Side-chain changes in a minibinder against a HigA family antidote

The target is the addiction module HigA family antidote from Pseudomonadota.

Target sequence: MSLVQRTDPLPQRPPAGVPVRLPTHPGRFLQRHYLAPLAINQSDAARRLGMSRRRLHEIVHGQRAVSPDTALRCALVFGSDTAFLLAMQSAWDSFHLWKQMRAQSRPGTHS

Starting binder sequence: ELLERLRRTYSELFRAVFKLRLRSPDDPSVQEIAAAFTAYELFFVYAVGIEEDPDSGLTEAEKAEIYRKYDEELDRLRALIAAQ

Co-folded model of the target and the binder:
């Protein structure tokens, strides 16, 4: 970020490791693939994860990041891989940051 | 069809591994199953990614390799679970 000047044109393709298409938010993955198969509602999930219902709600709707703390709690409760969830979050963040940077640099088509 | 099958298979295996971990969290064979699930999960995400994004830029050979690895990890995981 800080190495790229706003006056320099940005390339059309994103840098390596940045998704070309909208990736899945790890919170939506959590809802679809951890909670739903176990028939755990969000209230019960929040209790098991030791977080507020509001915080979990924001996470599963993609409004709040899956932090390392959340990923670790998921590993303890669901047996998930902490690094896996954090990699999904990193992909999400880099996609939206790249989209934002391109929009600020010039009008563009999103796909 | 394929995307629905991928998701259904994932949910079934996730539930099975979750139950094993609850009953026997310190059992080395259960720990091996959990590690195998993580390996399977990686290729599940890659396979779903192909199905959800046909314009991914992957070649036919790269897609075939992902599905081959998916099948390999799935078979290994199922064998480990069945041995319980």
């Amino acid at each position: 970020m800080s190495l790229v000047q706003r006056t320099d044109p940005l390339p059309q393709r994103p840098p390596a490791g940045v998704p070309v298409r909208l990736p899945t938010h790890p919170g939506r993955f959590l809802q679809r693939h951890y909670l739903a198969p176990l028939a755990i509602n969000q209230s019960d999930a929040a209790r098991r994860l030791g977080m507020s219902r509001r915080r979990l709600h924001e996470i599963v709707h993609g409004q709040r990041a899956v932090s390392p703390d959340t990923a670790l709690r998921c590993a303890l409760v669901f047996g998930s891989d902490t690094a896996f969830l954090l990699a999904m979050q990193s992909a999400w963040d880099s996609f939206h940051l790249w989209k934002q940077m391109r929009a600020q640099s010039r009008p563009g088509t999103h796909s | 069809e394929l995307l629905e099958r991928l998701r259904r298979t994932y949910s079934e295996l996730f539930r099975a591994v979750f139950k094993l971990r609850l009953r026997s969290p310190d059992d080395p064979s259960v720990q091996e199953i959990a590690a195998a699930f993580t390996a399977y999960e990686l290729f599940f995400v890659y396979a779903v990614g192909i199905e959800e994004d046909p314009d991914s830029g992957l070649t036919e050979a790269e897609k075939a390799e992902i599905y081959r690895k998916y099948d390999e990890e799935l078979d290994r995981l199922r064998a480990l679970i069945a041995a319980q």

All structures and binding effects described here are predicted by computation, and none has been measured.

The first design changes the starting binder by Phe18Met, which is predicted to be very harmful. Phe18, in the binder's first helix, rests against target Leu38 and Phe78, and with methionine there is no reliable model of the complex. A flexible chain may be a poor substitute for a broad ring on this hydrophobic patch.

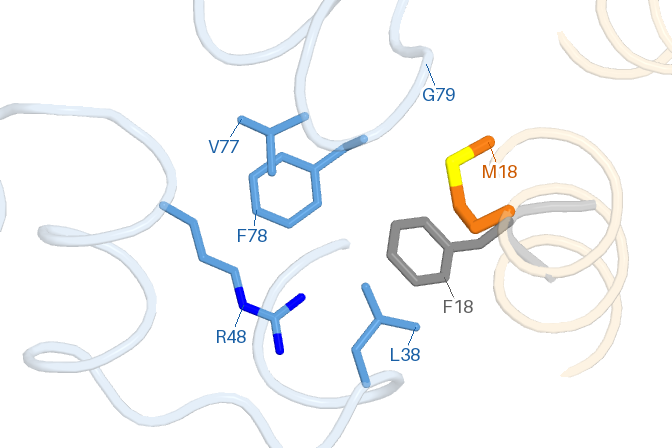
Phe18Met overlaid on the earlier pose near target Leu38 and Phe78, with the old side chain gray, the new one orange and target residues blue. Throughout, dashed lines are the polar contacts of just the one model drawn; only those that persist from model to model count as bonds in the text.

Phe18His, also made in the starting binder, gives a large predicted loss. The packing against target Leu38 and Phe78 gives way to an uncertain binding mode. Histidine keeps a ring, but probably one too small and polar for these neighbors.

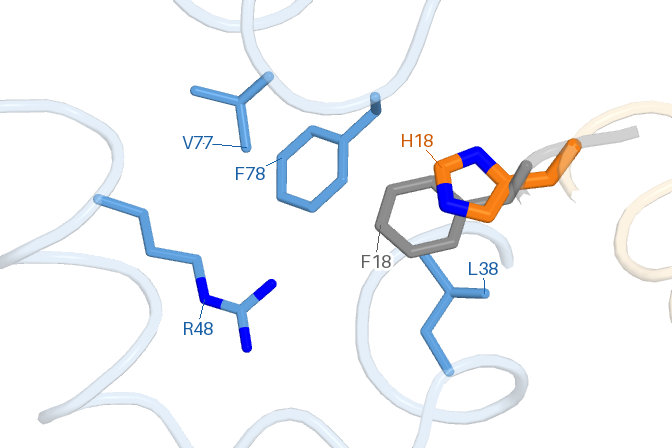
Phe18His beside target Leu38, Val77 and Phe78.

Arg21Trp, further along the first helix, is computed to be highly favorable. The binder's arginine hydrogen bonds to the backbone of target Phe78 and touches Gly79. Tryptophan gives up that bond but lies across target Leu76, Val77, Phe78 and Gly79, a largely nonpolar stretch that plausibly suits it better than a charged group. This design becomes the current lead.

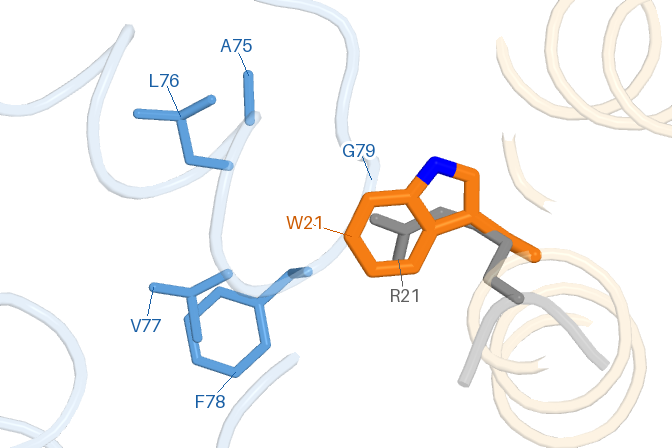
Arg21Trp with the target segment from Ala75 to Gly79.

Together, Ser11Ala, Trp21Phe and Ser56Gly are predicted to be harmless but bring no gain, so they are not kept. Alanine meets target Pro37 as serine did, and loop residue 56 still only grazes the target. Phenylalanine loses target Leu76 while retaining Val77, Phe78 and Gly79, which suggests that reaching Leu76 is not essential.

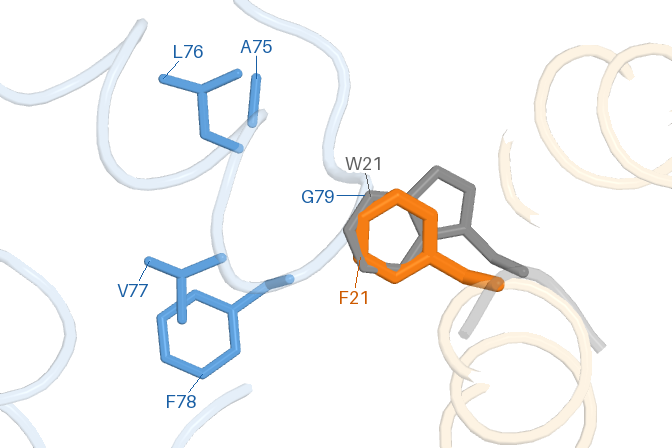
Trp21Phe near target Leu76, Val77, Phe78 and Gly79.

For Tyr10His alone, the predicted effect is strongly negative. In the current lead, this first-helix tyrosine sits against target Phe29 and His33, whereas the variant cannot be placed with confidence. The smaller ring may cover too little of that surface in this setting.

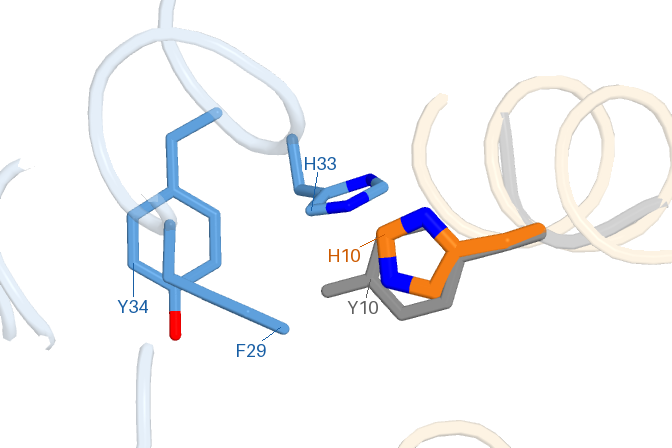
Tyr10His superimposed on the earlier pose, with target Phe29, His33 and Tyr34.

The Phe14Tyr design is expected to be a much weaker binder. Phe14, midway along the first helix, contacts target Tyr34 and Leu38, and adding a hydroxyl leaves no convincing complex. There may be neither room nor a hydrogen-bonding partner for a polar group at the ring's tip.

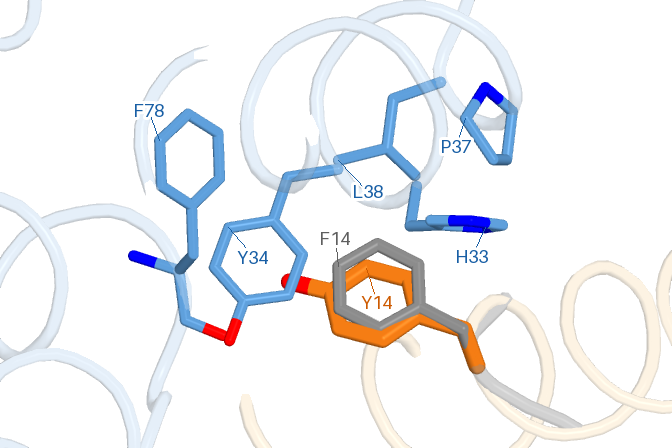
Phe14Tyr on the earlier pose, among target Tyr34, Pro37 and Leu38.

Combining Tyr10Ile, Ser11Asn and Leu42Phe is computed to be very unfavorable. Before these changes, binder Tyr10 meets target Phe29 and His33, Ser11 meets target Pro37, and Leu42 brushes target Phe84. Afterwards the binder's position is unresolved. Losing the tyrosine ring is a plausible cause, although the changes cannot be separated.

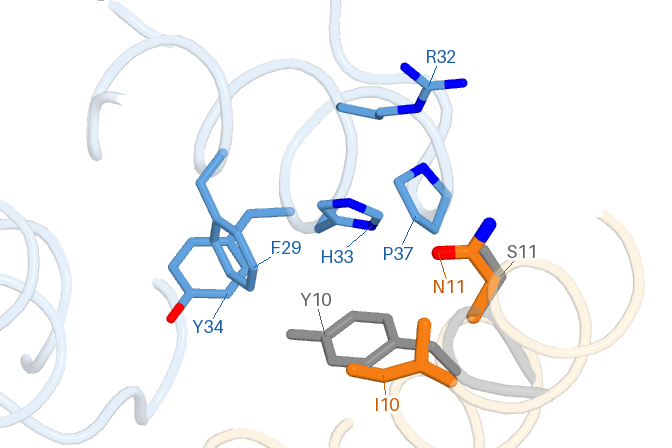
Tyr10Ile and Ser11Asn overlaid on the earlier pose near target Phe29, His33 and Pro37.

The next design joins Tyr10His with Leu42Tyr and Val48Glu, and the set is predicted to be helpful. His10 keeps contact with target His33 but loses Phe29. On the second helix, Tyr42 settles against target Phe84, which leucine hardly reached, and Glu48 touches and hydrogen bonds to target His33, where valine had no lasting contact. Binder Phe14, Glu41 and Val45 also gain packing with target Pro37, Tyr34 and Met88, respectively. Since Tyr10His alone is a large predicted loss, one or both of its companions apparently compensate, perhaps by anchoring the second helix. All three changes join Trp21 in the current lead.

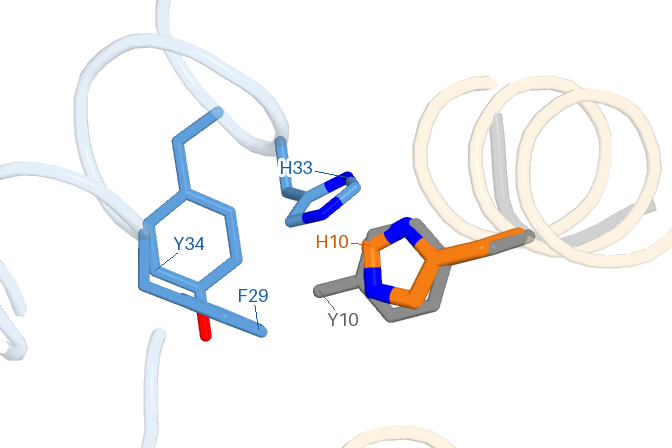
Tyr10His with target Phe29, His33 and Tyr34.

Tyr42Asp produces a large predicted loss against the current lead. The tyrosine ring lies on target Phe84, and the aspartate variant has no dependable bound structure. A short, charged side chain is probably a poor partner for that aromatic surface.

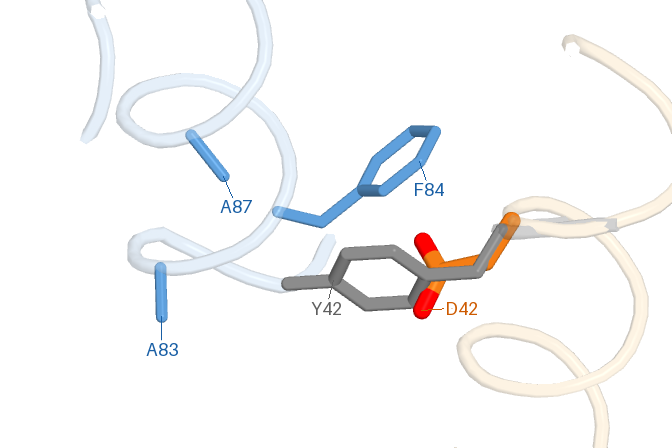
Tyr42Asp placed on the earlier pose beside target Ala83, Phe84 and Ala87.

A design carrying Arg15Asp, Phe18Tyr and Tyr42Phe is expected to bind far more weakly. In the current lead, Arg15 leans on target Pro37, Phe18 on target Leu38 and Phe78, and Tyr42 on target Phe84. No trustworthy contacts can be assigned to the replacements. A shorter, acidic residue 15 or a hydroxyl on residue 18 could disturb the packing, but neither is tested alone.

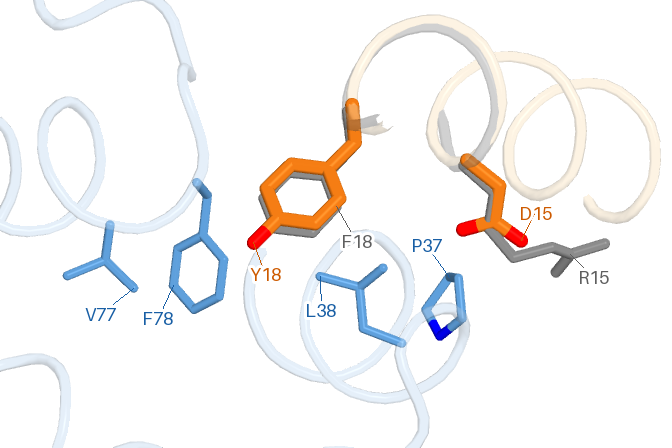
Phe18Tyr and Arg15Asp on the earlier pose, with target Pro37, Leu38 and Phe78.

Glu1Ser is predicted to be neutral and is not carried forward. Neither residue makes a persistent target contact from the binder's amino terminus, consistent with the lack of effect.

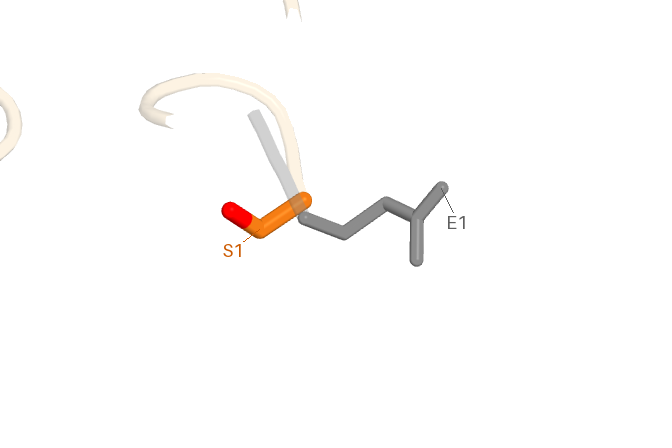
Glu1Ser, with no target residue near enough to be drawn.

The predicted effect of Glu41Trp is strongly negative. From the second helix, Glu41 hydrogen bonds to target Tyr34 and lies against both Tyr34 and Phe84. With tryptophan, no clear binding mode emerges. The bulky ring cannot accept a hydrogen bond as the carboxylate does, and it may also crowd the site.

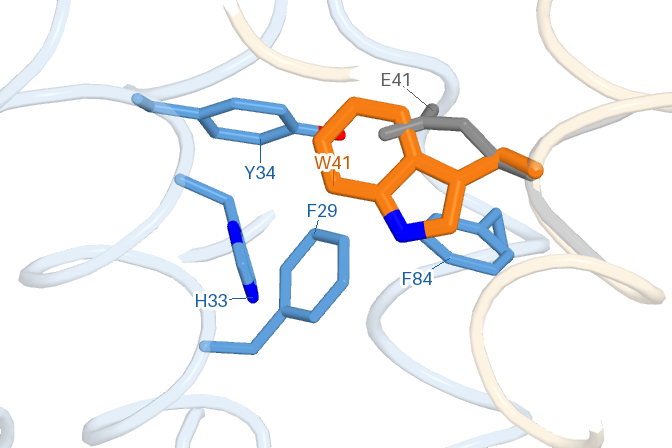
Glu41Trp superimposed on the earlier pose near target Tyr34 and Phe84.

Phe18Trp, Asp53Trp and Leu58Glu are together predicted to be harmless, with no advantage over the current lead, which stays. Trp18 preserves the contacts with target Leu38 and Phe78 and adds a hydrogen bond to the backbone of Val77. In the binder's loop, residue 53 still has no steady partner, while Glu58 keeps leucine's contact with target Arg21, forms a salt bridge to it and reaches target Val20. Elsewhere, binder Glu48 pairs with target Arg32, the backbone of binder Gly57 hydrogen bonds to target Arg13, and binder Phe14 trades target Pro37 for Phe78. The contacts do not explain why these additions yield no net gain.

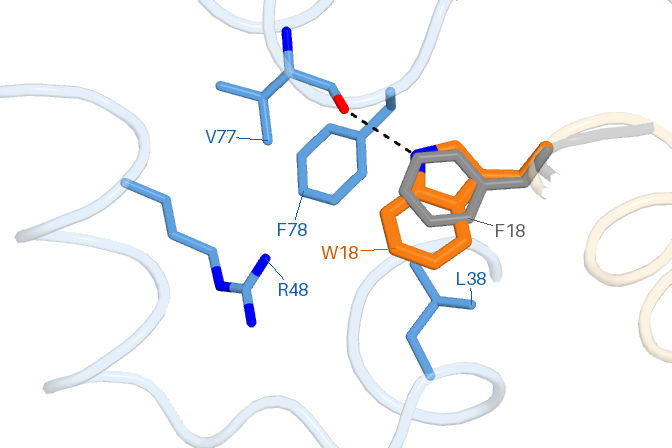
Phe18Trp beside target Leu38, Val77 and Phe78.

The design with Trp21Ser, Asp53Glu and Ser56Glu is expected to bind about as well as the current lead and does not replace it. Serine gives up all of tryptophan's packing from target Leu76 to Gly79. In the loop, Glu53 comes just within reach of target Arg21, and Glu56 touches that arginine as serine did. The acidic residues may offset the lost packing, or the earlier benefit of Arg21Trp may owe much to removing the binder's arginine. The contacts do not settle the question.

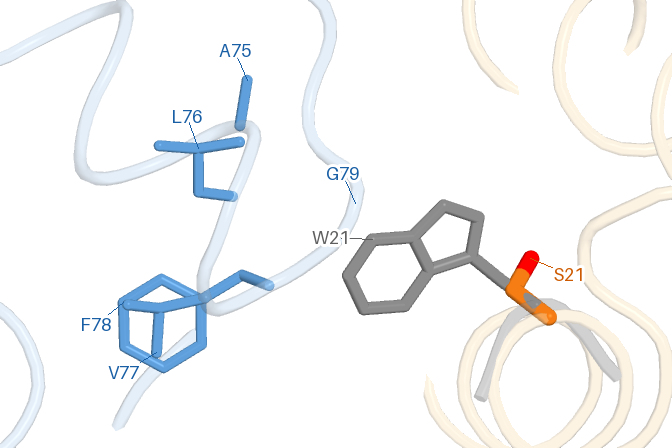
Trp21Ser with the target segment from Ala75 to Gly79.

His10Asn, Ser11Tyr and Glu48Gln in combination are computed to be highly unfavorable. Binder His10 and Glu48 both engage target His33, with Ser11 against target Pro37, and the altered binder has no well-defined placement. Disturbing the partners of His33 or putting a large ring beside Pro37 could each be responsible.

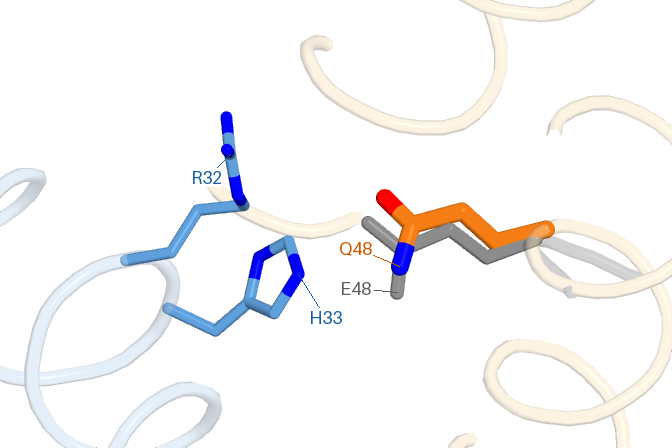
Glu48Gln overlaid on the earlier pose near target Arg32 and His33.

Phe18Leu is predicted to be very harmful. Without the ring that covers target Leu38 and Phe78, the complex is again uncertain. Taken with methionine, histidine and tryptophan, this suggests that the position needs a large aromatic surface as well as hydrophobicity.

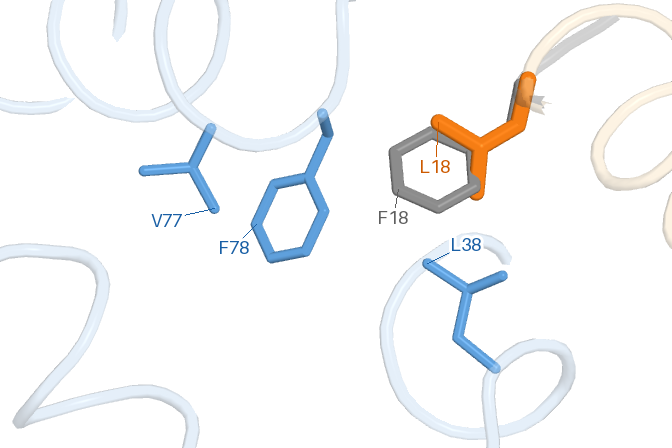
Phe18Leu on the earlier pose, with target Leu38, Val77 and Phe78.

Making Tyr42Gly, Glu48Gln and Leu58Asp at once brings a large predicted loss. The original residues contact target Phe84, His33 and Arg21, respectively, and the variant yields no credible arrangement. Glycine removes the ring and may loosen the second helix, though the other changes may contribute.

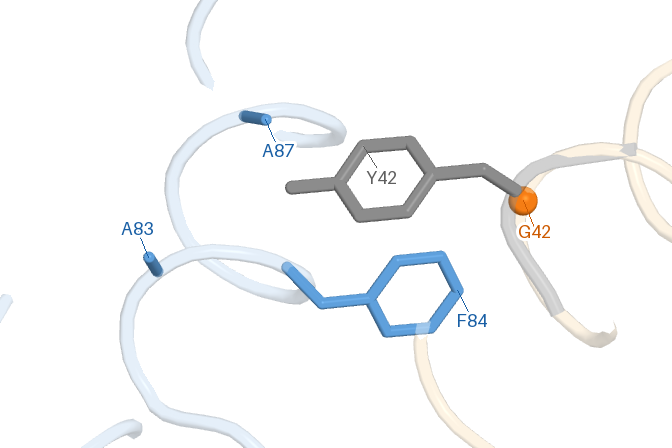
Tyr42Gly superimposed on the earlier pose beside target Ala83, Phe84 and Ala87.

Tyr42Phe alone is computed to be about neutral, leaving the current lead in place. Phenylalanine stays on target Phe84 and also reaches Ala87, so the hydroxyl appears dispensable. This points to Arg15Asp, Phe18Tyr or both as the likelier source of the loss in the earlier design containing Tyr42Phe.

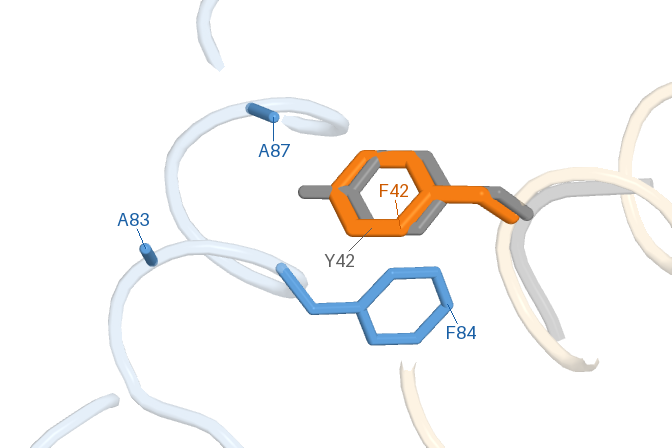
Tyr42Phe with target Ala83, Phe84 and Ala87.

The best design overall carries Tyr10His, Arg21Trp, Leu42Tyr and Val48Glu, and it is expected to be a much stronger binder than the starting design.

Final binder sequence: ELLERLRRTHSELFRAVFKLWLRSPDDPSVQEIAAAFTAYEYFFVYAEGIEEDPDSGLTEAEKAEIYRKYDEELDRLRALIAAQ

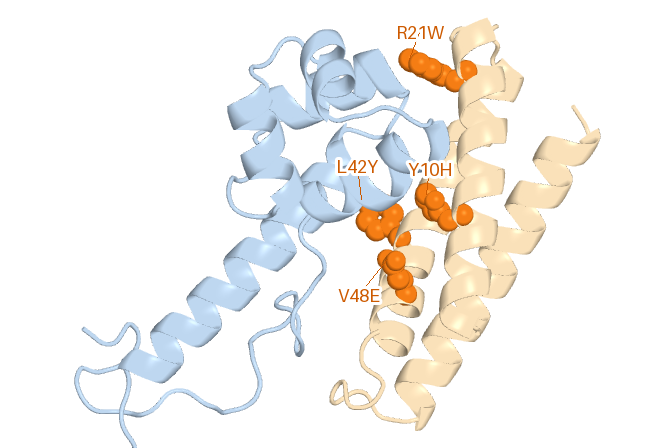
The whole final complex, with the target pale blue, the binder pale orange and side chains that differ from the start shown as orange spheres.

The predictions favor a binder whose first helix presents aromatic rings to target Tyr34, Pro37, Leu38 and Phe78. Phenylalanine suits binder positions 14 and 18, with tryptophan tolerated at 18 in one combination. At position 21, tryptophan is strongly preferred to arginine, although designs with phenylalanine or serine hold level when other changes accompany them. On the second helix, the favored residues are glutamate at 41 to hydrogen bond with target Tyr34, and tyrosine or phenylalanine at 42 to cover target Phe84. Binder His10 and Glu48 share target His33, but histidine at 10 is supported only alongside Glu48 and an aromatic residue 42; without them, tyrosine is preferred.

The predictions argue against methionine, leucine or histidine at binder position 18, a hydroxyl on the ring at 14, tryptophan at 41 and aspartate at 42. The changes tried at the amino terminus and in the loop from 53 to 58 bring no predicted gain in the designs that contain them, even where a new salt bridge forms.